Ranked variants of an antibody Fv modelled against 7,8-dihydroneopterin aldolase

Target sequence, 7,8-dihydroneopterin aldolase from Gammaproteobacteria: MDTVFIQGLKATTTIGVYQHERKIKQTIIIDLEMSFDNRPPGLSDNLSDALDYEAISQRTISYAESSKHYLIESMAENLSRLLLEEFSIDKLILTISKPGAVSTADNIGVRIVRP

Starting Fv, heavy-chain (HC) and light-chain (LC) variable domains: VH: EVQLVESGGGLVQPGGSLRLSCAASGFTLDDEIMNWVRQAPGKGLEWVGEIDDGVDIDTTHYAESVKGRFTISRDDSKNSLYLQMNSLKTEDTAVYYCARIHYFETPSGRYTNIMDPWGQGTTVTVSS VL: DIVMTQTPLSLSVTPGQPASISCKSSQSLLYLDEDTFLNWVLQKPGQSPQRLIYEASNRASGVPDRFSGSGSGTDFTLKISRVEAEDVGVYYCMQTYSNITFGQGTKLEIK

Backbone model:
């Protein structure tokens, strides 16, 4: 299956269970890998046939920045549902990372596959 | 203009109950971490508790001195914050303020918080 | 709870002279080497508390530039470069890292 991917979307949001985390905004990184048949837009050269990755990017950042999730798992679940409902994505691999959340690790995050 | 106005203070006997209200204008309470802070006569500021937006229900935290006796709630339809005070003691005598933890963008572009605004306060006197 | 200790508790200053207030927390208020959960609040006589300094060193909107905050981790300082009559009141440091706690307050008077 062909894919459209978006890597390294940065969003600033309130995320975490600790009291001090509820009082700030932190940068998270969102990666999207979306199954989509790229042959029709590849043959037609028509924008209307393509998966609108600019709109998907803007929607992803807007959702993340307006949310106040405690768990990145919950953010991932809700974001994946929203994107699959609003866009013509056959399958979504969604990764949310919270850099620096564990001082002994370079990164920590969740990766989910939906549906 | 953002404002907080407290009401409901008064004279109450030890062991009694009182409910304070805090009406917000210029902003929506349901997106904010709201706090009660009190000041006994001639004393410093003492945090009472907070209410924060939760996924399914609001999350509250209380100072040890009031835990189990005081309950913070909010009514989003009235844009109001409440403090239910039960089993009142003479040491609960104070001016009670409501205050918001407000997120804002600093000149450096980061988002951080400050406690603003503060209400004007309402006086609770617990005396026999 | 995080204990906030202010010194001095009372300060009498000749107008135009500097003032300095120390605040010490019982644990670090720094998160991820980025955020410092230390604020300063002023309560003028007969008034409710008002914002002064956020994140240890930043002046809130409308605060004169004679006020400055500094410090890191557990040790913080509020300075007034030239005290004016309108600066009279009680200054509190407060932490927002956990359940909010205040210092004891420092009463600033003009002599």
């Amino acid at each position: 299956m062909d894919t459209v991917f978006i890597q390294g979307l940065k969003a600033t949001t309130t995320i975490g269970v600790y009291q001090h985390e509820r009082k700030i905004k932190q940068t998270i990184i969102i990666d999207l890998e979306m199954s989509f048949d790229n042959r029709p837009p590849g043959l037609s050269d028509n924008l209307s046939d393509a998966l609108d990755y600019e709109a998907i990017s803007q929607r992803t950042i807007s959702y993340a920045e307006s949310s106040k999730h405690y768990l990145i798992e919950s953010m991932a679940e809700n974001l994946s549902r929203l994107l699959l409902e609003e866009f013509s994505i056959d399958k979504l691999i969604l990764t949310i990372s919270k850099p620096g959340a564990v001082s002994t690790a370079d990164n920590i995050g969740v990766r989910i596959v939906r549906p | 203009e953002v404002q907080l106005v407290e009401s409901g203070g008064g004279l109450v006997q030890p062991g009694g109950s009182l409910r304070l209200s805090c009406a917000a204008s210029g902003f929506t309470l349901d997106d904010e971490i709201m706090n009660w802070v009190r000041q006994a006569p001639g004393k410093g500021l003492e945090w009472v508790g907070e209410i924060d937006d939760g996924v399914d229900i609001d999350t509250t935290h209380y100072a040890e001195s009031v835990k189990g006796r005081f309950t913070i709630s909010r009514d989003d339809s009235k844009n109001s914050l409440y403090l239910q005070m039960n089993s009142l003691k003479t040491e609960d005598t104070a001016v009670y303020y409501c205050a918001r933890i407000h997120y804002f963008e600093t000149p450096s572009g980061r988002y951080t918080n400050i406690m603003d605004p503060w209400g004007q306060g309402t006086t609770v006197t617990v005396s026999s | 709870d995080i204990v906030m200790t202010q010194t001095p508790l009372s300060l009498s200053v000749t107008p135009g002279q500097p003032a300095s207030i120390s605040c010490k927390s019982s644990q670090s208020l720094l998160y991820l080497d980025e955020d410092t959960f230390l604020n300063w609040v002023l309560q003028k006589p007969g008034q409710s508390p008002q914002r002064l300094i956020y994140e240890a060193s930043n002046r809130a909107s409308g605060v004169p530039d004679r006020f400055s905050g500094s410090g890191s981790g557990t040790d913080f300082t509020l300075k007034i470069s030239r005290v004016e009559a309108e600066d009279v009141g009680v200054y509190y440091c407060m932490q927002t890292y956990s359940n909010i706690t205040f210092g004891q307050g420092t009463k600033l008077e003009i002599k």

The site centred on a short target helix, Gln19 to Lys23, and the following Ile24, Lys25 and Gln26, with Lys68 and Tyr70 contributed by another loop. In the starting model, HC Glu50 and HC Asp52 formed salt bridges with target Lys23 and Arg22, respectively, while LC Tyr31 and LC Phe37 lay against target His20 and Ile24. Numbering is sequential along each chain and follows no antibody scheme.

All structures and outcomes were computed, not measured. Each candidate carried a single replacement and was compared with the incumbent, the best design up to that point.

The LC p.Asp35Tyr replacement, in CDR-L1, was predicted to be severely damaging. The original aspartate rested against target Ile24, but the tyrosine candidate could not be placed reliably on the target. With no new contacts to inspect, the cause of the loss remained unclear, and the starting design was kept.

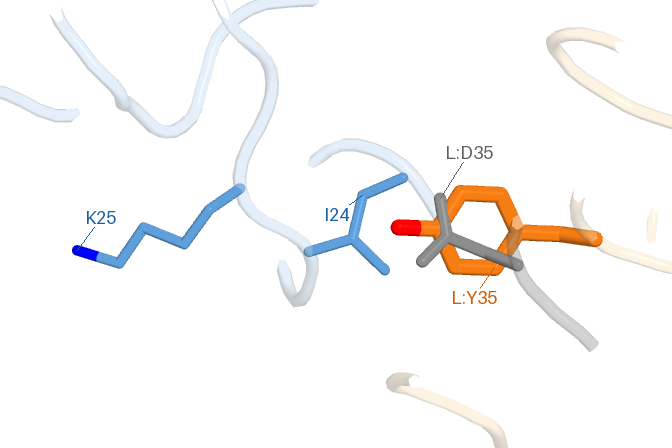
LC p.Asp35Tyr is shown with the old side chain in gray, the new one in orange, and target Ile24 and Lys25 in blue. In every panel, a dashed line is a polar contact in that particular model; the description keeps to bonds found in a majority of the models.

With LC p.Tyr97His, in CDR-L3, predicted affinity decreased sharply. The tyrosine had lain against target His20, and the two backbones had shared a hydrogen bond. Histidine offers a smaller, more polar ring, but the model yielded no trustworthy arrangement of the complex, so the decrease could not be traced to a particular contact. The candidate was set aside.

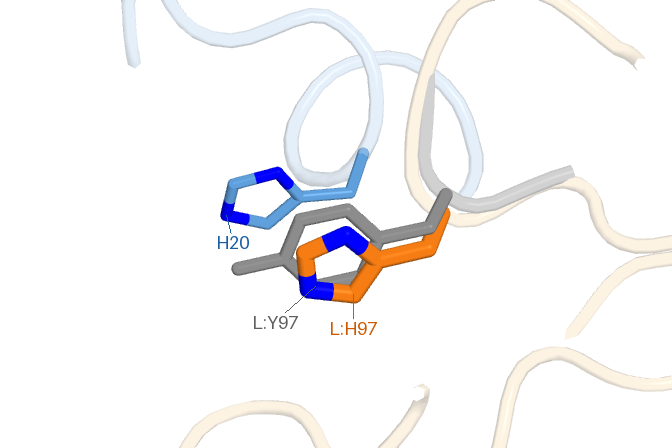
LC p.Tyr97His is laid onto the earlier design's pose, beside target His20.

HC p.Tyr111Trp, in CDR-H3, was predicted to be tolerated, with no clear gain. Tryptophan packed against target Lys25 as tyrosine had, suggesting that either ring could cover the hydrocarbon part of the lysine side chain. Elsewhere, the backbone of HC Asp31 lost its hydrogen bond to target Lys68 without evident cost. The incumbent stayed.

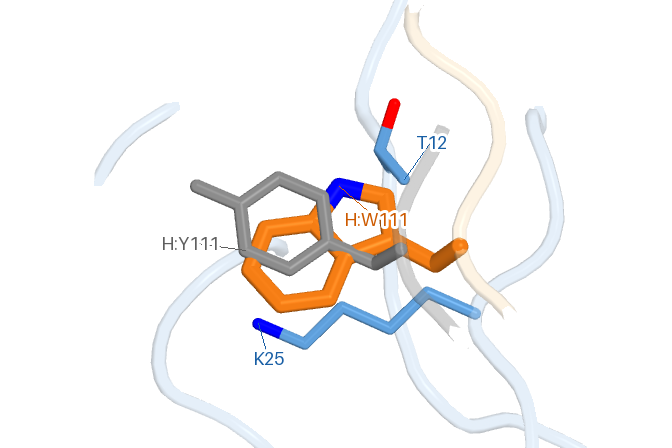
HC p.Tyr111Trp is shown with target Thr12 and Lys25.

At the same position, HC p.Tyr111Glu made the Fv far less likely to bind, by the model. Glutamate might have been expected to pair with target Lys25, but no dependable bound structure emerged. One inference was that a complementary charge could not make up for the broad surface the tyrosine had laid against that lysine. The replacement was dropped.

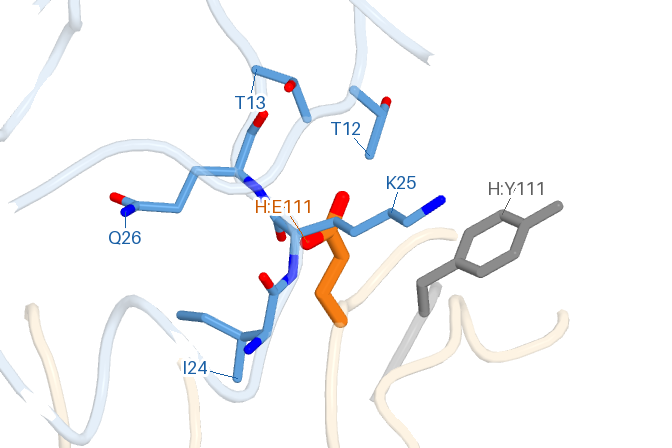
HC p.Tyr111Glu is superimposed on the earlier design's pose, near target Thr12, Thr13, Ile24, Lys25 and Gln26.

LC p.Tyr97Trp left predicted affinity about the same. The indole still lay against target His20, although the backbone hydrogen bond to that residue was absent, as was the bond from HC Asp31 to target Lys68. The larger ring may have offset these losses. The starting design remained the incumbent.

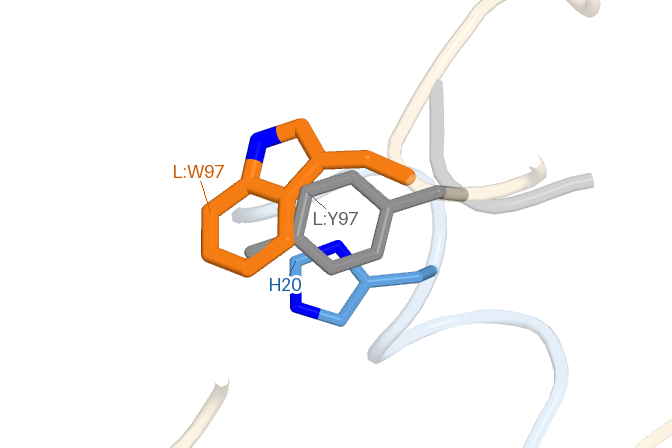
LC p.Tyr97Trp is drawn next to target His20.

The candidate bearing LC p.Ile100Asp, in CDR-L3, was about as likely to bind as the incumbent, by the model. Isoleucine had only grazed target Lys23, whereas aspartate formed a salt bridge with it. LC Ser98 gained a hydrogen bond to target Gln19 but lost its backbone bond to Lys23, and HC Tyr103 lost its bond to the backbone of target Arg22. The added charge thus seemed to rearrange the polar contacts around a lysine that already had an acidic partner, and it was not carried forward.

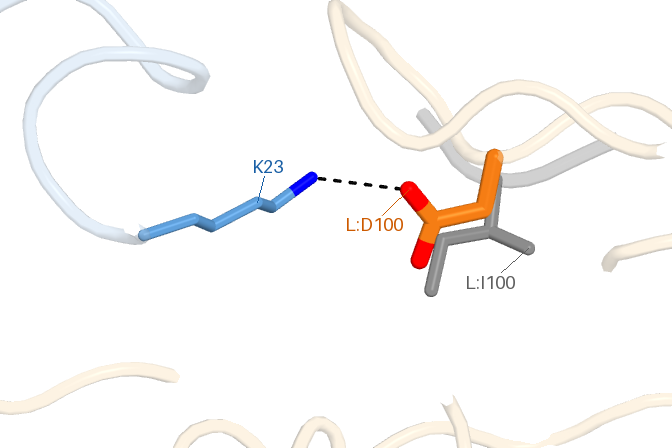
LC p.Ile100Asp is shown with target Lys23.

HC p.Tyr103Ile, in CDR-H3, was predicted to be advantageous. Tyrosine had contacted target Arg22, Lys23 and Ile24 and had hydrogen-bonded to the Arg22 backbone. Isoleucine gave up Arg22 and lay along Lys23, Ile24 and Lys25. A compact, branched side chain probably suited the nonpolar surface of Ile24 and the flanking lysine stems well enough to outweigh the lost bond. This candidate became the incumbent.

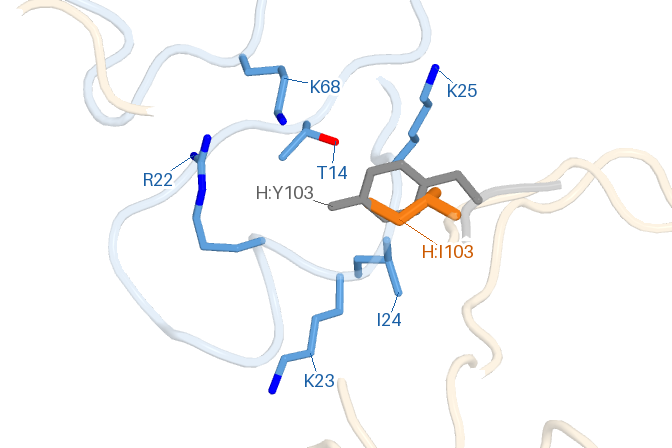
HC p.Tyr103Ile is shown among target Thr14, Arg22, Lys23, Ile24, Lys25 and Lys68.

When LC p.Tyr97His was made in the design carrying HC Ile103, predicted affinity was essentially unchanged. Histidine preserved both the packing against target His20 and the backbone hydrogen bond. The contrast with its severe effect in the starting design suggested that the result depended on the rest of the interface, which may now have been better able to accommodate a smaller ring. The replacement was not adopted.

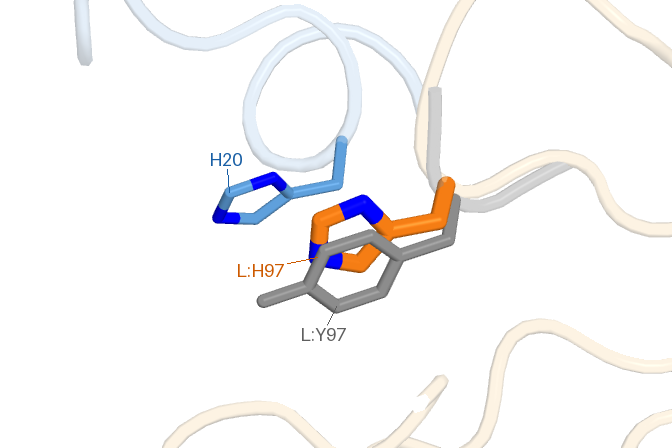
LC p.Tyr97His is drawn beside target His20.

Predicted affinity decreased with HC p.Tyr111Gln. In the incumbent, the tyrosine reached target Thr12 as well as Lys25, whereas glutamine touched only Lys25. New contacts appeared elsewhere, with HC Ile101 packing against target Lys23 and the LC Asn99 backbone bonding to target Gln19, but these apparently did not compensate for the missing ring. Tyrosine was retained.

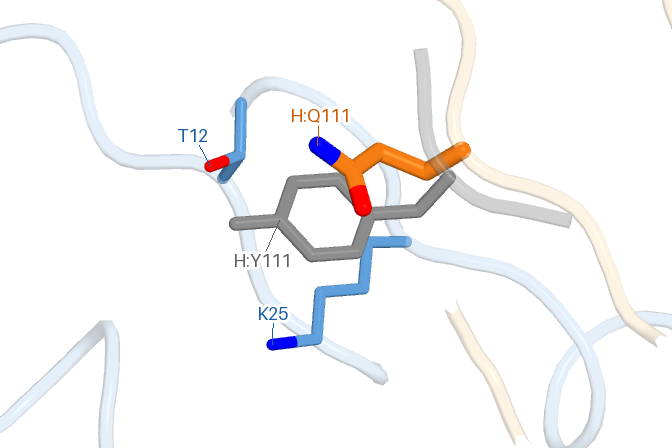
HC p.Tyr111Gln is shown with target Thr12 and Lys25.

LC p.Tyr97Phe was predicted to be tolerated. Phenylalanine kept the packing and the backbone hydrogen bond with target His20, which implied that the tyrosine hydroxyl contributed little here. In the absence of a gain, the incumbent stood.

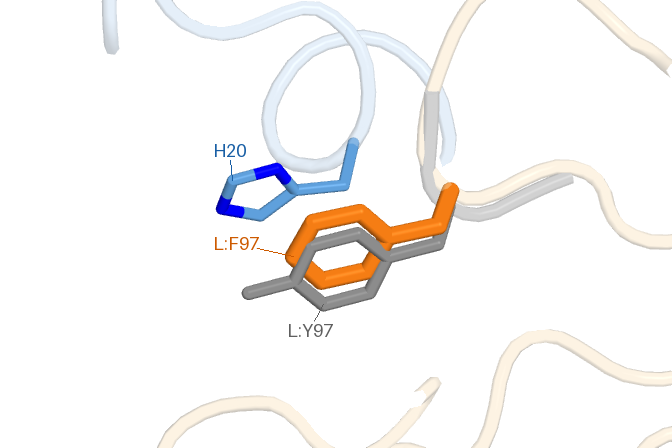
LC p.Tyr97Phe appears alongside target His20.

HC p.Asn113Ser, in CDR-H3, had no appreciable effect on predicted affinity. Like asparagine, serine hydrogen-bonded to the backbone of target Lys23 and packed against that residue, and HC Ile101 also came into contact with the lysine. Either small polar side chain appeared able to fill the role. Asparagine was kept.

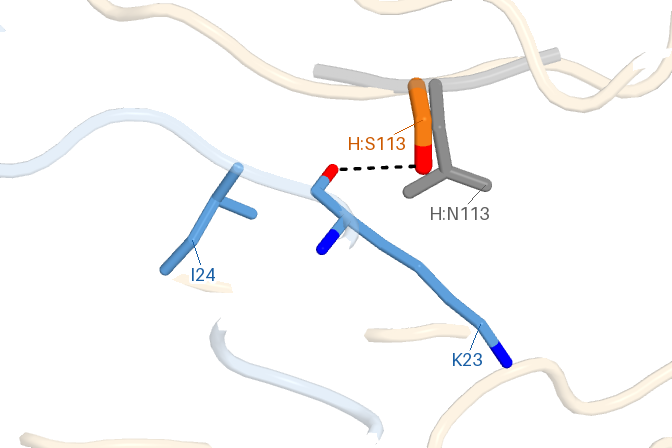
HC p.Asn113Ser is shown with target Lys23 and Ile24.

The HC p.Tyr111Ala replacement was predicted to be damaging. Alanine still touched target Lys25 but, like glutamine, lost the contact with target Thr12. Together with the tolerance of tryptophan and the poor result for glutamate, this pointed to a preference for a large aromatic side chain at this position. The incumbent was unchanged.

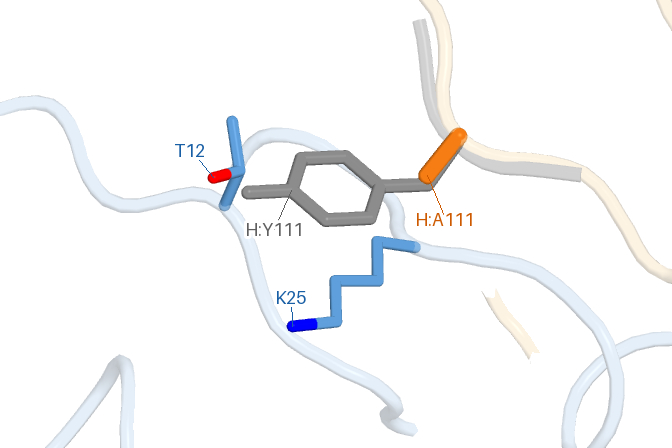
HC p.Tyr111Ala is drawn with target Thr12 and Lys25.

LC p.Tyr97Trp, now made alongside HC Ile103, increased predicted affinity. Tryptophan lay against target His20 and this time preserved the backbone hydrogen bond, while HC Asp53 gained a salt bridge with target Lys68. The broader ring may have helped only when the backbone bond survived, although its local effect could not be separated from the change at Lys68. The candidate became the incumbent, carrying both HC Ile103 and LC Trp97.

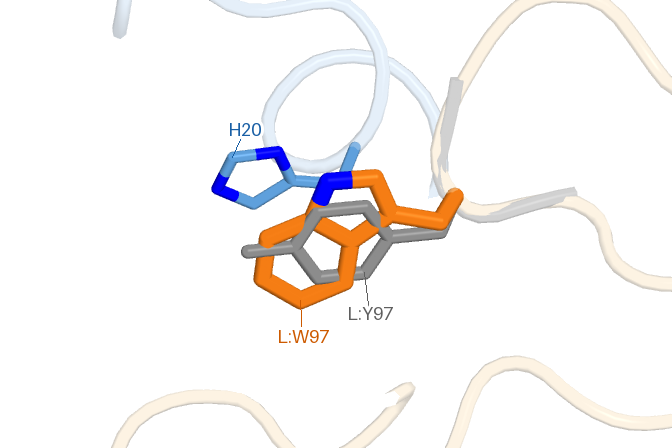
LC p.Tyr97Trp is shown beside target His20.

With LC p.Ser98Asn, in CDR-L3, the Fv was about equally likely to bind, by the model. The hydrogen bond to target Lys23 persisted, consistent with its being made by the binder's backbone. Asparagine added a contact with target Gln19 without discernible benefit, and serine was retained.

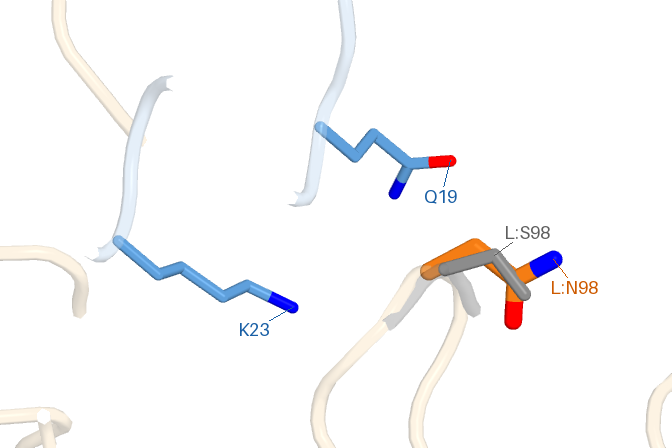
LC p.Ser98Asn is drawn with target Gln19 and Lys23.

LC p.Asp35Trp was predicted to be advantageous and was adopted. Both the old and the new residue rested against target Ile24, and an indole is a plausibly better partner than a carboxylate for that nonpolar side chain. Aromatic character alone could not explain the gain, however, because tyrosine here had been severely damaging in the starting design. The two candidates differed in both ring and background, and the contacts did not reveal which mattered.

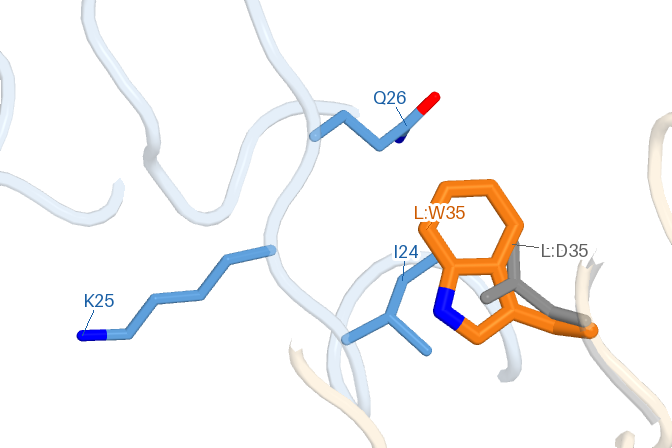
LC p.Asp35Trp is shown with target Ile24, Lys25 and Gln26.

The best design overall combined HC p.Tyr103Ile, LC p.Tyr97Trp and LC p.Asp35Trp. Its interface was modelled with confidence, and it was predicted to be far more likely to bind than the starting Fv.

Final Fv sequence: VH: EVQLVESGGGLVQPGGSLRLSCAASGFTLDDEIMNWVRQAPGKGLEWVGEIDDGVDIDTTHYAESVKGRFTISRDDSKNSLYLQMNSLKTEDTAVYYCARIHIFETPSGRYTNIMDPWGQGTTVTVSS VL: DIVMTQTPLSLSVTPGQPASISCKSSQSLLYLDEWTFLNWVLQKPGQSPQRLIYEASNRASGVPDRFSGSGSGTDFTLKISRVEAEDVGVYYCMQTWSNITFGQGTKLEIK

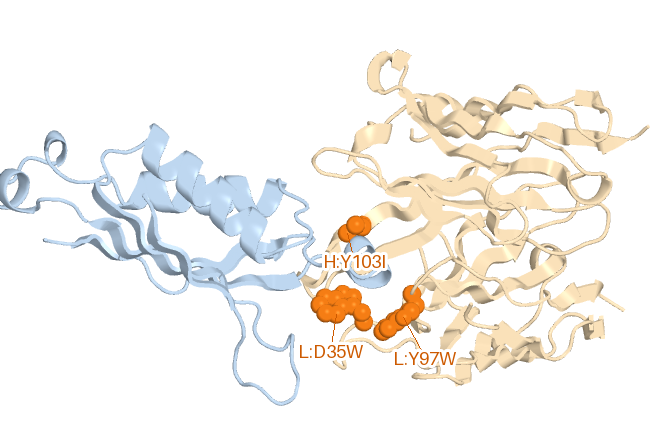
The whole final complex is shown with the target in pale blue, the binder in pale orange, and the side chains that differ from the start as orange spheres.

Taken together, the predictions favored a binder that covered target His20, Ile24 and the neighbouring lysine stems with aromatic or aliphatic side chains. These were isoleucine at HC 103, along target Lys23 to Lys25; a large aromatic at HC 111, against target Thr12 and Lys25; and tryptophans at LC 97 and LC 35, against target His20 and Ile24, respectively. LC Tyr31 and LC Phe37 completed this surface, although neither was varied.

The favored design also supplied polar partners for the basic site. HC Glu50 paired with target Lys23, and HC Asp52 with target Arg22 and Lys68, while HC Thr59 and LC Asn99 hydrogen-bonded to target Tyr70 and Gln19, respectively; these binder positions were likewise untested. Target Lys23 was further held by the backbones of LC Thr96 and LC Ser98 and by a small polar residue at HC 113, where asparagine and serine both served.

The predictions disfavored glutamate, glutamine or alanine at HC 111 and gave no reward for an extra acid at LC 100. In the starting background, they also strongly disfavored tyrosine at LC 35 and histidine at LC 97. Both tryptophan gains arose with HC Ile103 already present, so the predictions supported these residues as a combination, with no assurance that each would help alone.